The target is a bacterial YtkA-like domain-containing protein: MRMRHFKFKYVLPLIAILFLWSCGDISAPPDSTITINPSSLNIENSLLTTETSTQYYTVSVVDKDGNPVGDVKLSISFIWASPSPYNLVQLYKGDTPVDSPFDATTDEFGAYKFRLDFISGGGYEYTGDLEVRSGAAFAASTLDVTAGTATTP

The starting design is a minibinder of 63 residues: SEEYRELFETDPQFRADIITEVNNARFERGLPVPESQKEEPSDEDFEIALERYLARVAREAAQ

Backbone model:
Amino acid sequence: MRMRHFKFKYVLPLIAILFLWSCGDISAPPDSTITINPSSLNIENSLLTTETSTQYYTVSVVDKDGNPVGDVKLSISFIWASPSPYNLVQLYKGDTPVDSPFDATTDEFGAYKFRLDFISGGGYEYTGDLEVRSGAAFAASTLDVTAGTATTP
Amino acid sequence: SEEYRELFETDPQFRADIITEVNNARFERGLPVPESQKEEPSDEDFEIALERYLARVAREAAQ
């Protein structure tokens, strides 16, 4: 009676299943630095009508040595300075509108691109922070929208 | 400009800054904004983005 070889096909699926169960969200290493470009956005719009504006942001993550940190989880949030009763901002993951917060992953350059659509003009004034977190690393970019001085009394 | 192209290849934060300026500049020009971050900017996109980046840095330094 010969011993049968262990079928390779059973070993591979078992290993893949273990990888899937061990594949959790990977956070940035300790002492990593997150940078958000732009680091702040100050918009003054004195028009009496509203406009929808679009701003592209890029998040960059580097480790303590300045090397890019790829394939790490980011948590991205928009935090109002005061509660807003209206949908004045909209985050996008690619072309898909998403709610705050949403998760993303850095690319091989340690970067992640997203966009924010927001309302300005029409007398709207508001402030909020785009916050990005990964492990212990944190950064924020302030959005400040003001109406300015009206030219029509 | 060749020193900034070398910086683009070696400094990940500078690279991200330039890509942000490329995306916003293309949007303002009514051009498609690439969904992939792997696309290298064209020479024209890079020079426009670099001008925007340097103007922003100059404004921040003047504050």
């Amino acid at each position: 009676m010969r011993m049968r070889h262990f079928k390779f096909k059973y070993v591979l699926p078992l290993i893949a299943i273990l990888f899937l169960w061990s594949c959790g969200d990977i956070s940035a290493p300790p002492d990593s630095t997150i940078t958000i470009n732009p680091s702040s956005l100050n918009i003054e719009n004195s028009l009496l009508t509203t406009e929808t504006s679009t701003q592209y942001y890029t998040v960059s993550v580097v480790d303590k040595d300045g090397n890019p940190v790829g394939d790490v989880k980011l948590s991205i949030s928009f935090i109002w300075a005061s509660p807003s009763p209206y949908n004045l901002v909209q985050l996008y993951k690619g072309d898909t509108p998403v709610d705050s917060p949403f998760d993303a992953t850095t690319d091989e350059f340690g970067a992640y691109k997203f966009r924010l659509d927001f309302i300005s003009g029409g007398g709207y004034e508001y402030t909020g922070d785009l916050e990005v977190r990964s492990g212990a690393a944190f950064a924020a970019s302030t959005l400040d929208v003001t109406a300015g001085t009206a030219t029509t009394p | 400009s060749e020193e900034y192209r070398e910086l683009f290849e070696t400094d990940p934060q500078f690279r991200a800054d330039i890509i942000t300026e490329v995306n916003n500049a293309r949007f303002e020009r009514g051009l498609p904004v690439p969904e992939s971050q792997k696309e290298e900017p064209s020479d024209e996109d890079f020079e426009i983005a670099l001008e925007r980046y340097l103007a922003r840095v100059a404004r921040e330094a003047a504050q």

The site is a face of target strands carrying Thr35, Asn37, Thr54, Tyr56, Thr58, Val62 and Lys113, bordered by loops that include Pro68 and Phe109. The binder lays its second helix across this face, and the loop after that helix reaches the target's Tyr56 and Lys113. All structures and binding outcomes here are computed, and none is measured in an experiment. Each round makes one swap in the best design so far and is compared with it.

What does R15W, a tryptophan for an arginine in the binder's second helix, do to the starting design?

Prediction: The variant ranks far worse. Arg15 lies against the target's Phe109, whereas the tryptophan variant cannot be placed reliably on the target. Arginine's flat, positively charged end suits an aromatic ring, and a rigid, neutral side chain may be a poor substitute.

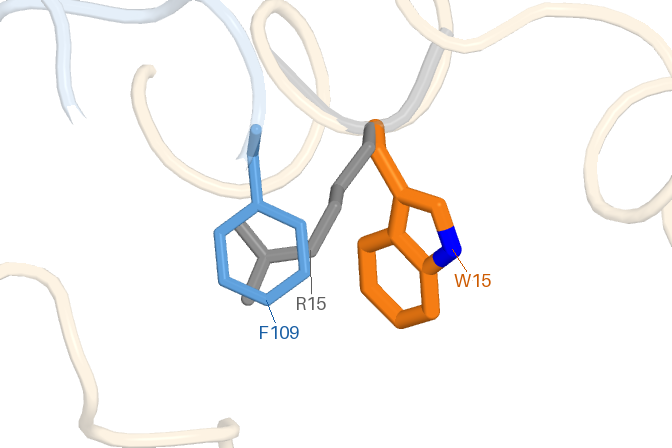
R15W overlaid on the earlier design's pose near target Phe109, with the old side chain gray, the new one orange and the target's residues blue. Throughout, dashed lines are the polar contacts of just the one model drawn; only those that persist from model to model count as bonds in the text.

One position along the helix, what follows from adding a hydroxyl with A16S?

Prediction: Predicted affinity falls sharply. Ala16 rests on the target's Thr58, and with serine there is no dependable model of the complex. The spot may be too snug, or too shielded from water, for an added polar group.

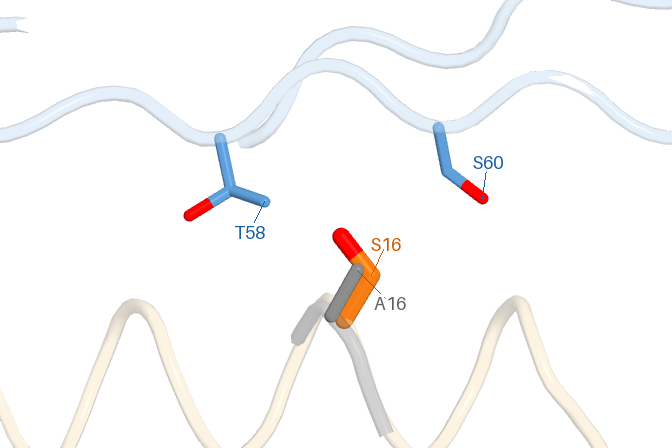
A16S with target Thr58 and Ser60.

How does A16T, which adds a methyl as well as a hydroxyl, compare with the start?

Prediction: It comes out far behind. Alanine's fit against target Thr58 gives way to an uncertain placement. Threonine branches close to the backbone, which could both crowd the interface and strain the helix.

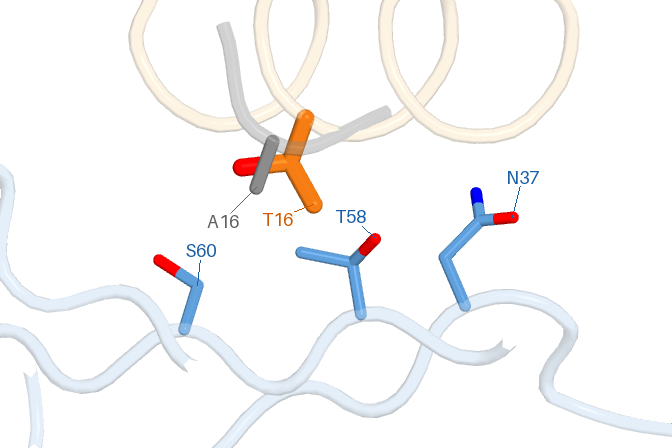
A16T with target Asn37, Thr58 and Ser60.

What happens when Q13A shortens a side chain near the beginning of this helix?

Prediction: The design is predicted to bind worse. Gln13 touches the target's Thr35, and with alanine the binder's position becomes unclear. Alanine suits a helix well, so lost reach is the likelier cause.

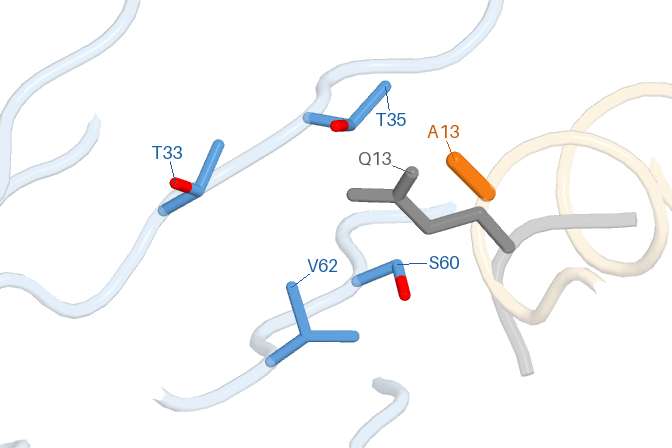
Q13A with target Thr33, Thr35, Ser60 and Val62.

Further down the helix, N24Q lengthens an amide side chain by one carbon. How does it fare?

Prediction: The calculation disfavors it. Asn24 sits against the target's Tyr56 and hydrogen bonds to its backbone, while the glutamine variant has no settled pose. A strand backbone has little freedom to adjust, so the bond probably depends on side-chain length.

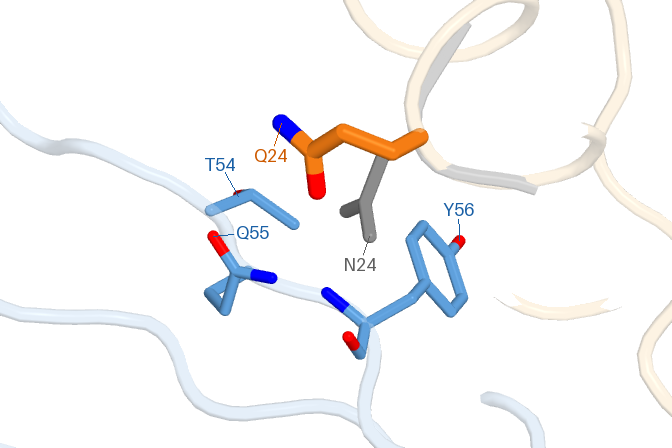
N24Q overlaid on the earlier pose, with target Thr54, Gln55 and Tyr56.

Back at binder position 15, what comes of the small histidine ring in R15H?

Prediction: This swap ranks far worse. No trustworthy arrangement replaces the one that has Arg15 on target Phe109. Histidine is shorter and mostly uncharged, so it may lack both the reach and the attraction to the ring.

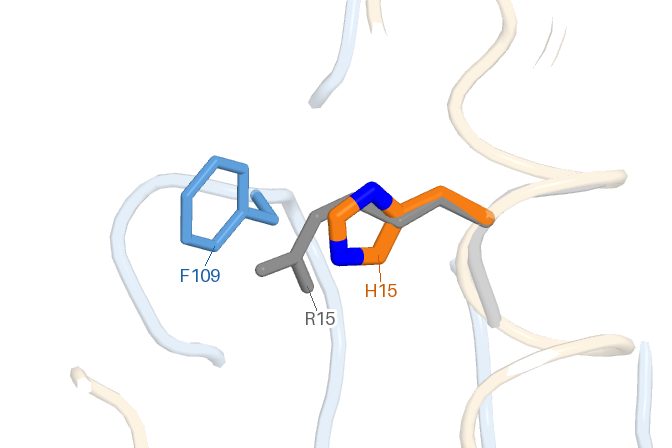
R15H overlaid on the earlier pose, with target Phe109.

Where does A16L, with a larger, purely hydrophobic side chain in the second helix, land?

Prediction: It lands far behind the start. Alanine's methyl meets target Thr58, but the leucine variant finds no convincing fit. Since polar and nonpolar replacements both lose, size looks like the shared problem.

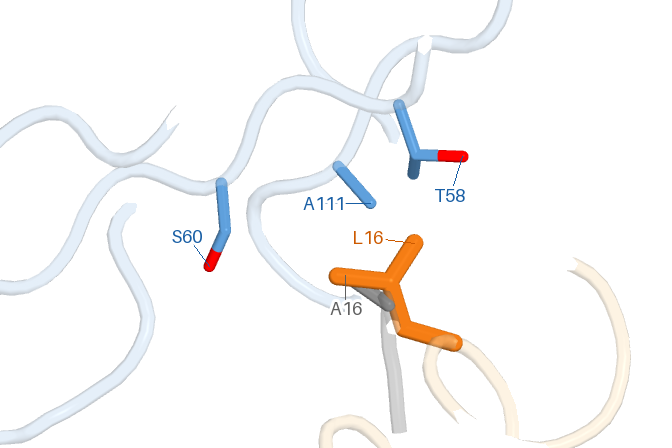
A16L with target Thr58, Ser60 and Ala111.

What is the effect of T20H, in the middle of the same helix?

Prediction: Predicted affinity drops steeply. Thr20 contacts the target's Asn37 and hydrogen bonds to its Thr58, and with histidine the complex is poorly defined. A ring probably cannot make that bond in the space a small hydroxyl occupies.

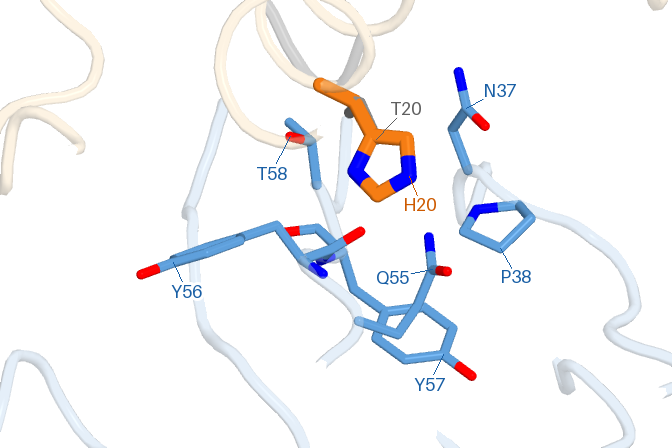
T20H overlaid on the earlier pose, with target Asn37, Tyr56 and Thr58 among the residues drawn.

In the binder's loop, K38R trades one positive side chain for another. Does the ranking move?

Prediction: The variant ranks worse. Lys38 only grazes target Glu108, and the arginine variant is not placed with any certainty. So faint a contact does not explain the loss.

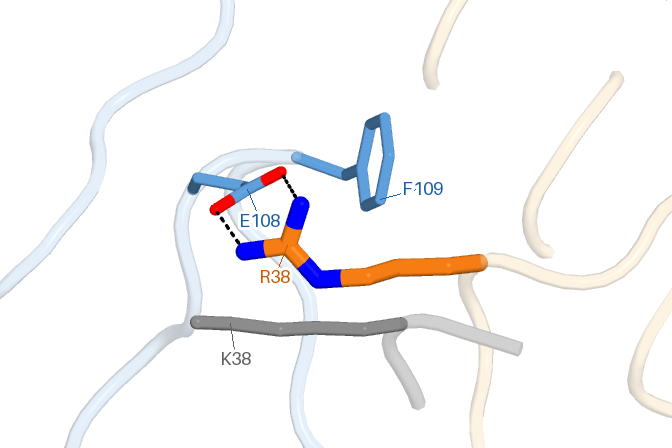
K38R with target Glu108 and Phe109.

What about R56L, which makes a charged position in the binder's third helix hydrophobic?

Prediction: It is disfavored by the calculation. The binder's Arg56 has no lasting contact with the target, yet leucine leaves the pose in doubt. The contacts offer no reason, though an effect on the binder's own fold is possible.

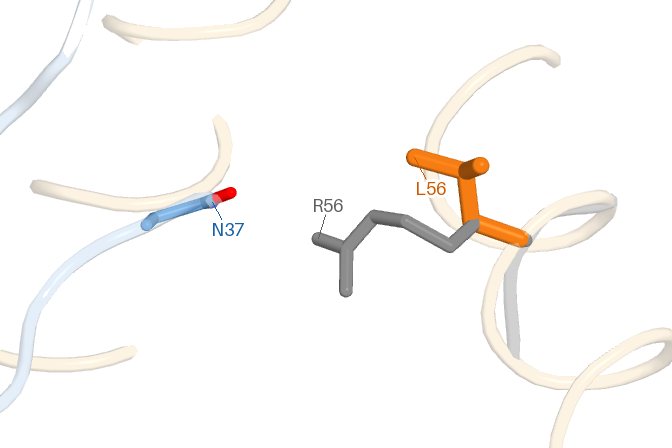
R56L overlaid on the earlier pose, with target Asn37.

How does the design respond when S36D puts a negative charge in the binder's loop?

Prediction: It comes out ahead, and S36D is carried forward. Neither Ser36 nor Asp36 touches the target consistently in this comparison, and the binder's Asp17 loses its hydrogen bond to target Asn37. These contacts do not account for the gain. Aspartate might influence the shape of the loop.

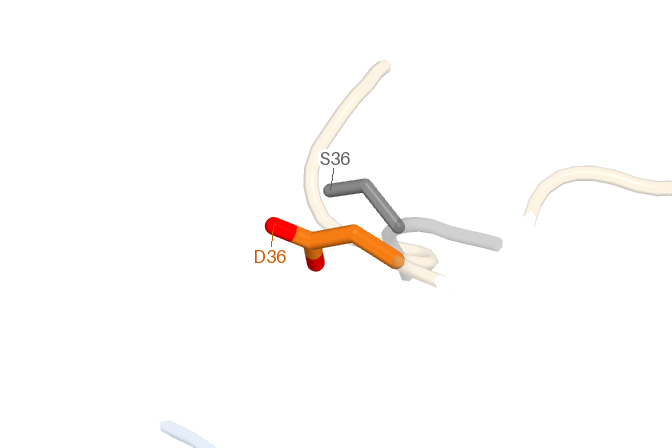
S36D, with no target residue near enough to be drawn.

With Asp36 in place, what does the branched hydrocarbon of R15I do in the second helix?

Prediction: The design is predicted to bind far worse. Arginine leans on target Phe109, while isoleucine yields no reliable complex. Together with tryptophan and histidine, this suggests that the position needs length, positive charge or both.

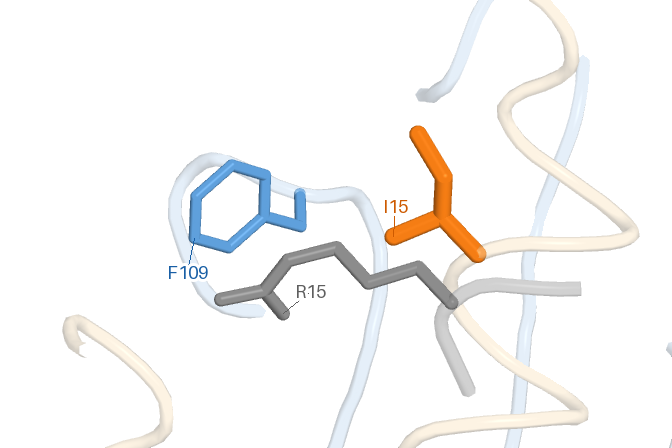
R15I with target Phe109.

What follows when N24H exchanges an amide on that helix for a ring?

Prediction: The variant falls far behind the best design so far. Asn24 bonds to the backbone of target Tyr56, and with histidine the binder has no clear seat. Histidine, like glutamine, can form hydrogen bonds, so asparagine's particular geometry seems to be what counts.

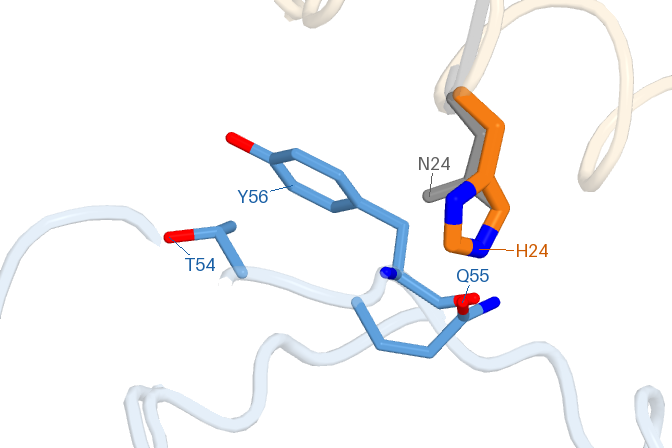
N24H overlaid on the earlier pose, with target Thr54, Gln55 and Tyr56.

D17Q replaces an acid in the second helix with a longer, neutral amide. Which way does it go?

Prediction: Predicted affinity rises greatly, and D17Q joins S36D in the best design so far. Asp17 rests against target Asn37, by now without a hydrogen bond, whereas Gln17 merely brushes it. No added contact explains the gain. It may come from removing an unpaired charge at the interface, or from replacing a residue that suits helices poorly.

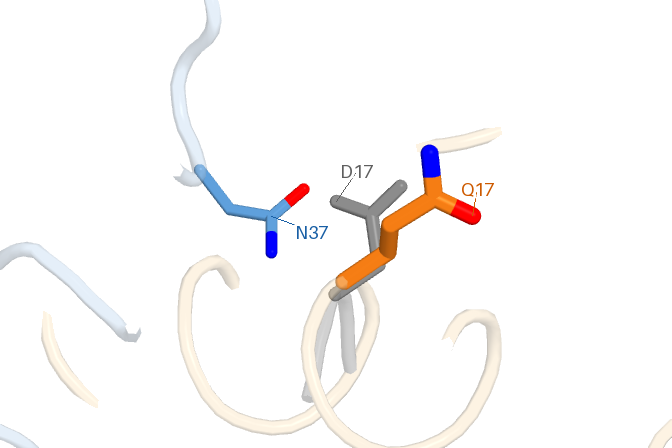
D17Q with target Asn37.

Toward the end of the helix, what does F27K do by turning an aromatic residue into a charged one?

Prediction: The calculation strongly disfavors it. Phe27 covers the target's Thr54 and Tyr56, and the lysine variant cannot be positioned with confidence. A flexible, charged chain probably cannot replace the broad nonpolar surface of the ring.

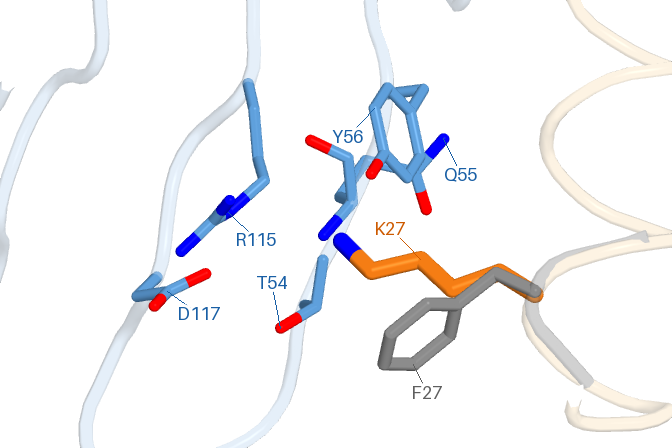
F27K overlaid on the earlier pose, with target Thr54, Gln55, Tyr56, Arg115 and Asp117.

One turn earlier, N23D keeps the side chain's shape and adds a negative charge. What is the result?

Prediction: The design ranks better, and N23D is kept. Like Asn23, Asp23 lies against target Tyr56, but it also forms a salt bridge with target Lys113. Elsewhere the binder's Ile19 now meets that lysine, and its Gln37 gains a hydrogen bond to target Asp107 and a contact with target Phe109. The charge pair plausibly steadies this side of the interface.

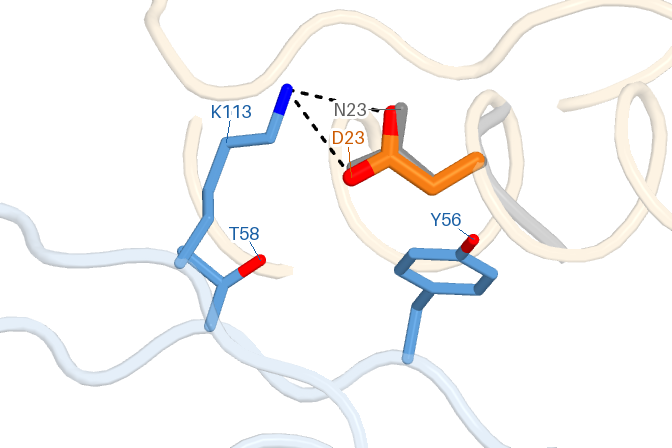
N23D with target Tyr56, Thr58 and Lys113.

What if D23Q then puts a longer, neutral amide at the same position?

Prediction: It is predicted to bind far worse. Asp23 engages both Tyr56 and Lys113 of the target, while glutamine leaves the binding arrangement unresolved. It cannot form the salt bridge, and its extra length may also fit poorly beside the tyrosine.

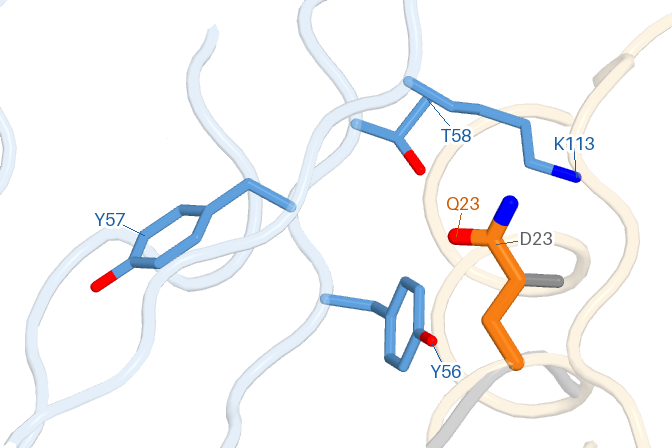
D23Q overlaid on the earlier pose, with target Tyr56, Tyr57, Thr58 and Lys113.

How does Q17V, a compact hydrophobic residue in the second helix, compare?

Prediction: It ranks about the same, so Gln17 stays. Both side chains only skim target Asn37. Valine has no amide and is no great helix former, which suggests that the earlier gain here comes mainly from removing aspartate's charge.

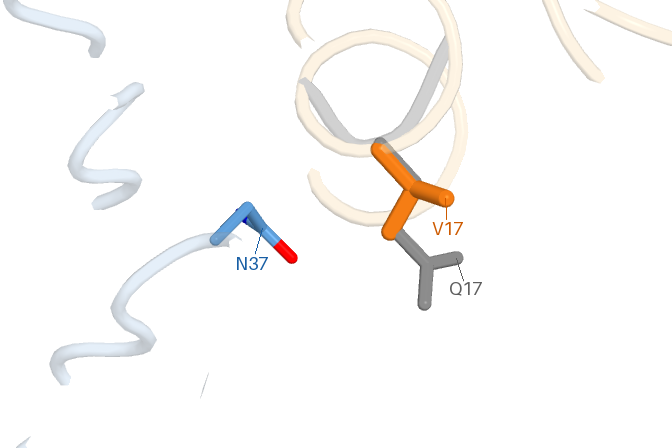
Q17V with target Asn37.

What does A16L do in the second helix now that the binder carries Gln17, Asp23 and Asp36?

Prediction: It again comes out far behind. Leucine keeps alanine's contact with target Thr58 and also reaches target Ala111, while binder Asp23 adds packing against target Lys113. However, the binder's Pro12 loses target Val62 and Pro68, and its Gln13 loses Val62 too. The larger side chain appears to lever the beginning of the helix off the target.

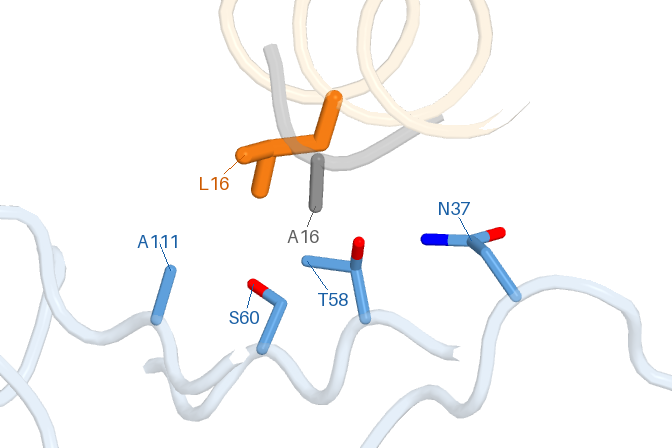
A16L with target Asn37, Thr58, Ser60 and Ala111.

The best design overall carries S36D, D17Q and N23D, ranks far better than the start and has a confidently predicted interface. Its sequence is: SEEYRELFETDPQFRAQIITEVDNARFERGLPVPEDQKEEPSDEDFEIALERYLARVAREAAQ

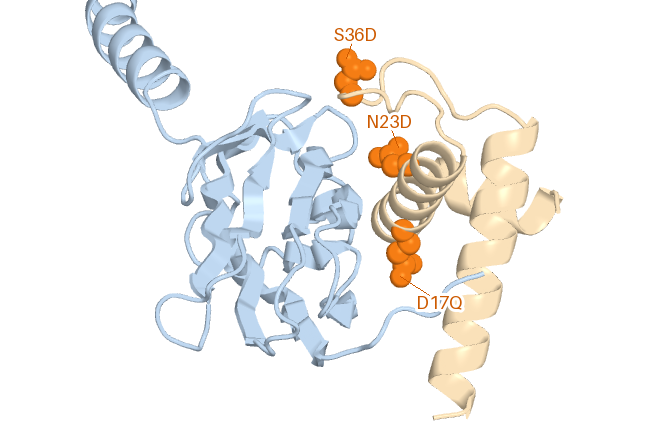
The whole final complex, with the target pale blue, the binder pale orange and the side chains that differ from the start as orange spheres.

Against this target, the predictions favor a helix lying close to the strands. At its center they favor a tiny Ala16 over target Thr58, Thr20 hydrogen bonding to that same threonine, and Asn24 reaching the backbone of target Tyr56. Around these, the binder's Arg15 meets target Phe109, its Pro12 and Gln13 cover target Val62, its aromatic Phe27 covers target Thr54 and Tyr56, and its acidic Asp23 pairs with target Lys113.

In the final model the binder's loop adds backbone hydrogen bonds from Pro34 and Asp36 to target Lys113, while its Gln37 engages target Asp107 and Phe109. The calculation prefers aspartate at binder positions 23 and 36 but a neutral residue at 17, either glutamine or valine. It disfavors extra bulk at 16, 20 and 24, shortening Gln13, replacing Arg15 or Phe27, and the swaps tried at Lys38 and Arg56, even though those two have little or no contact with the target.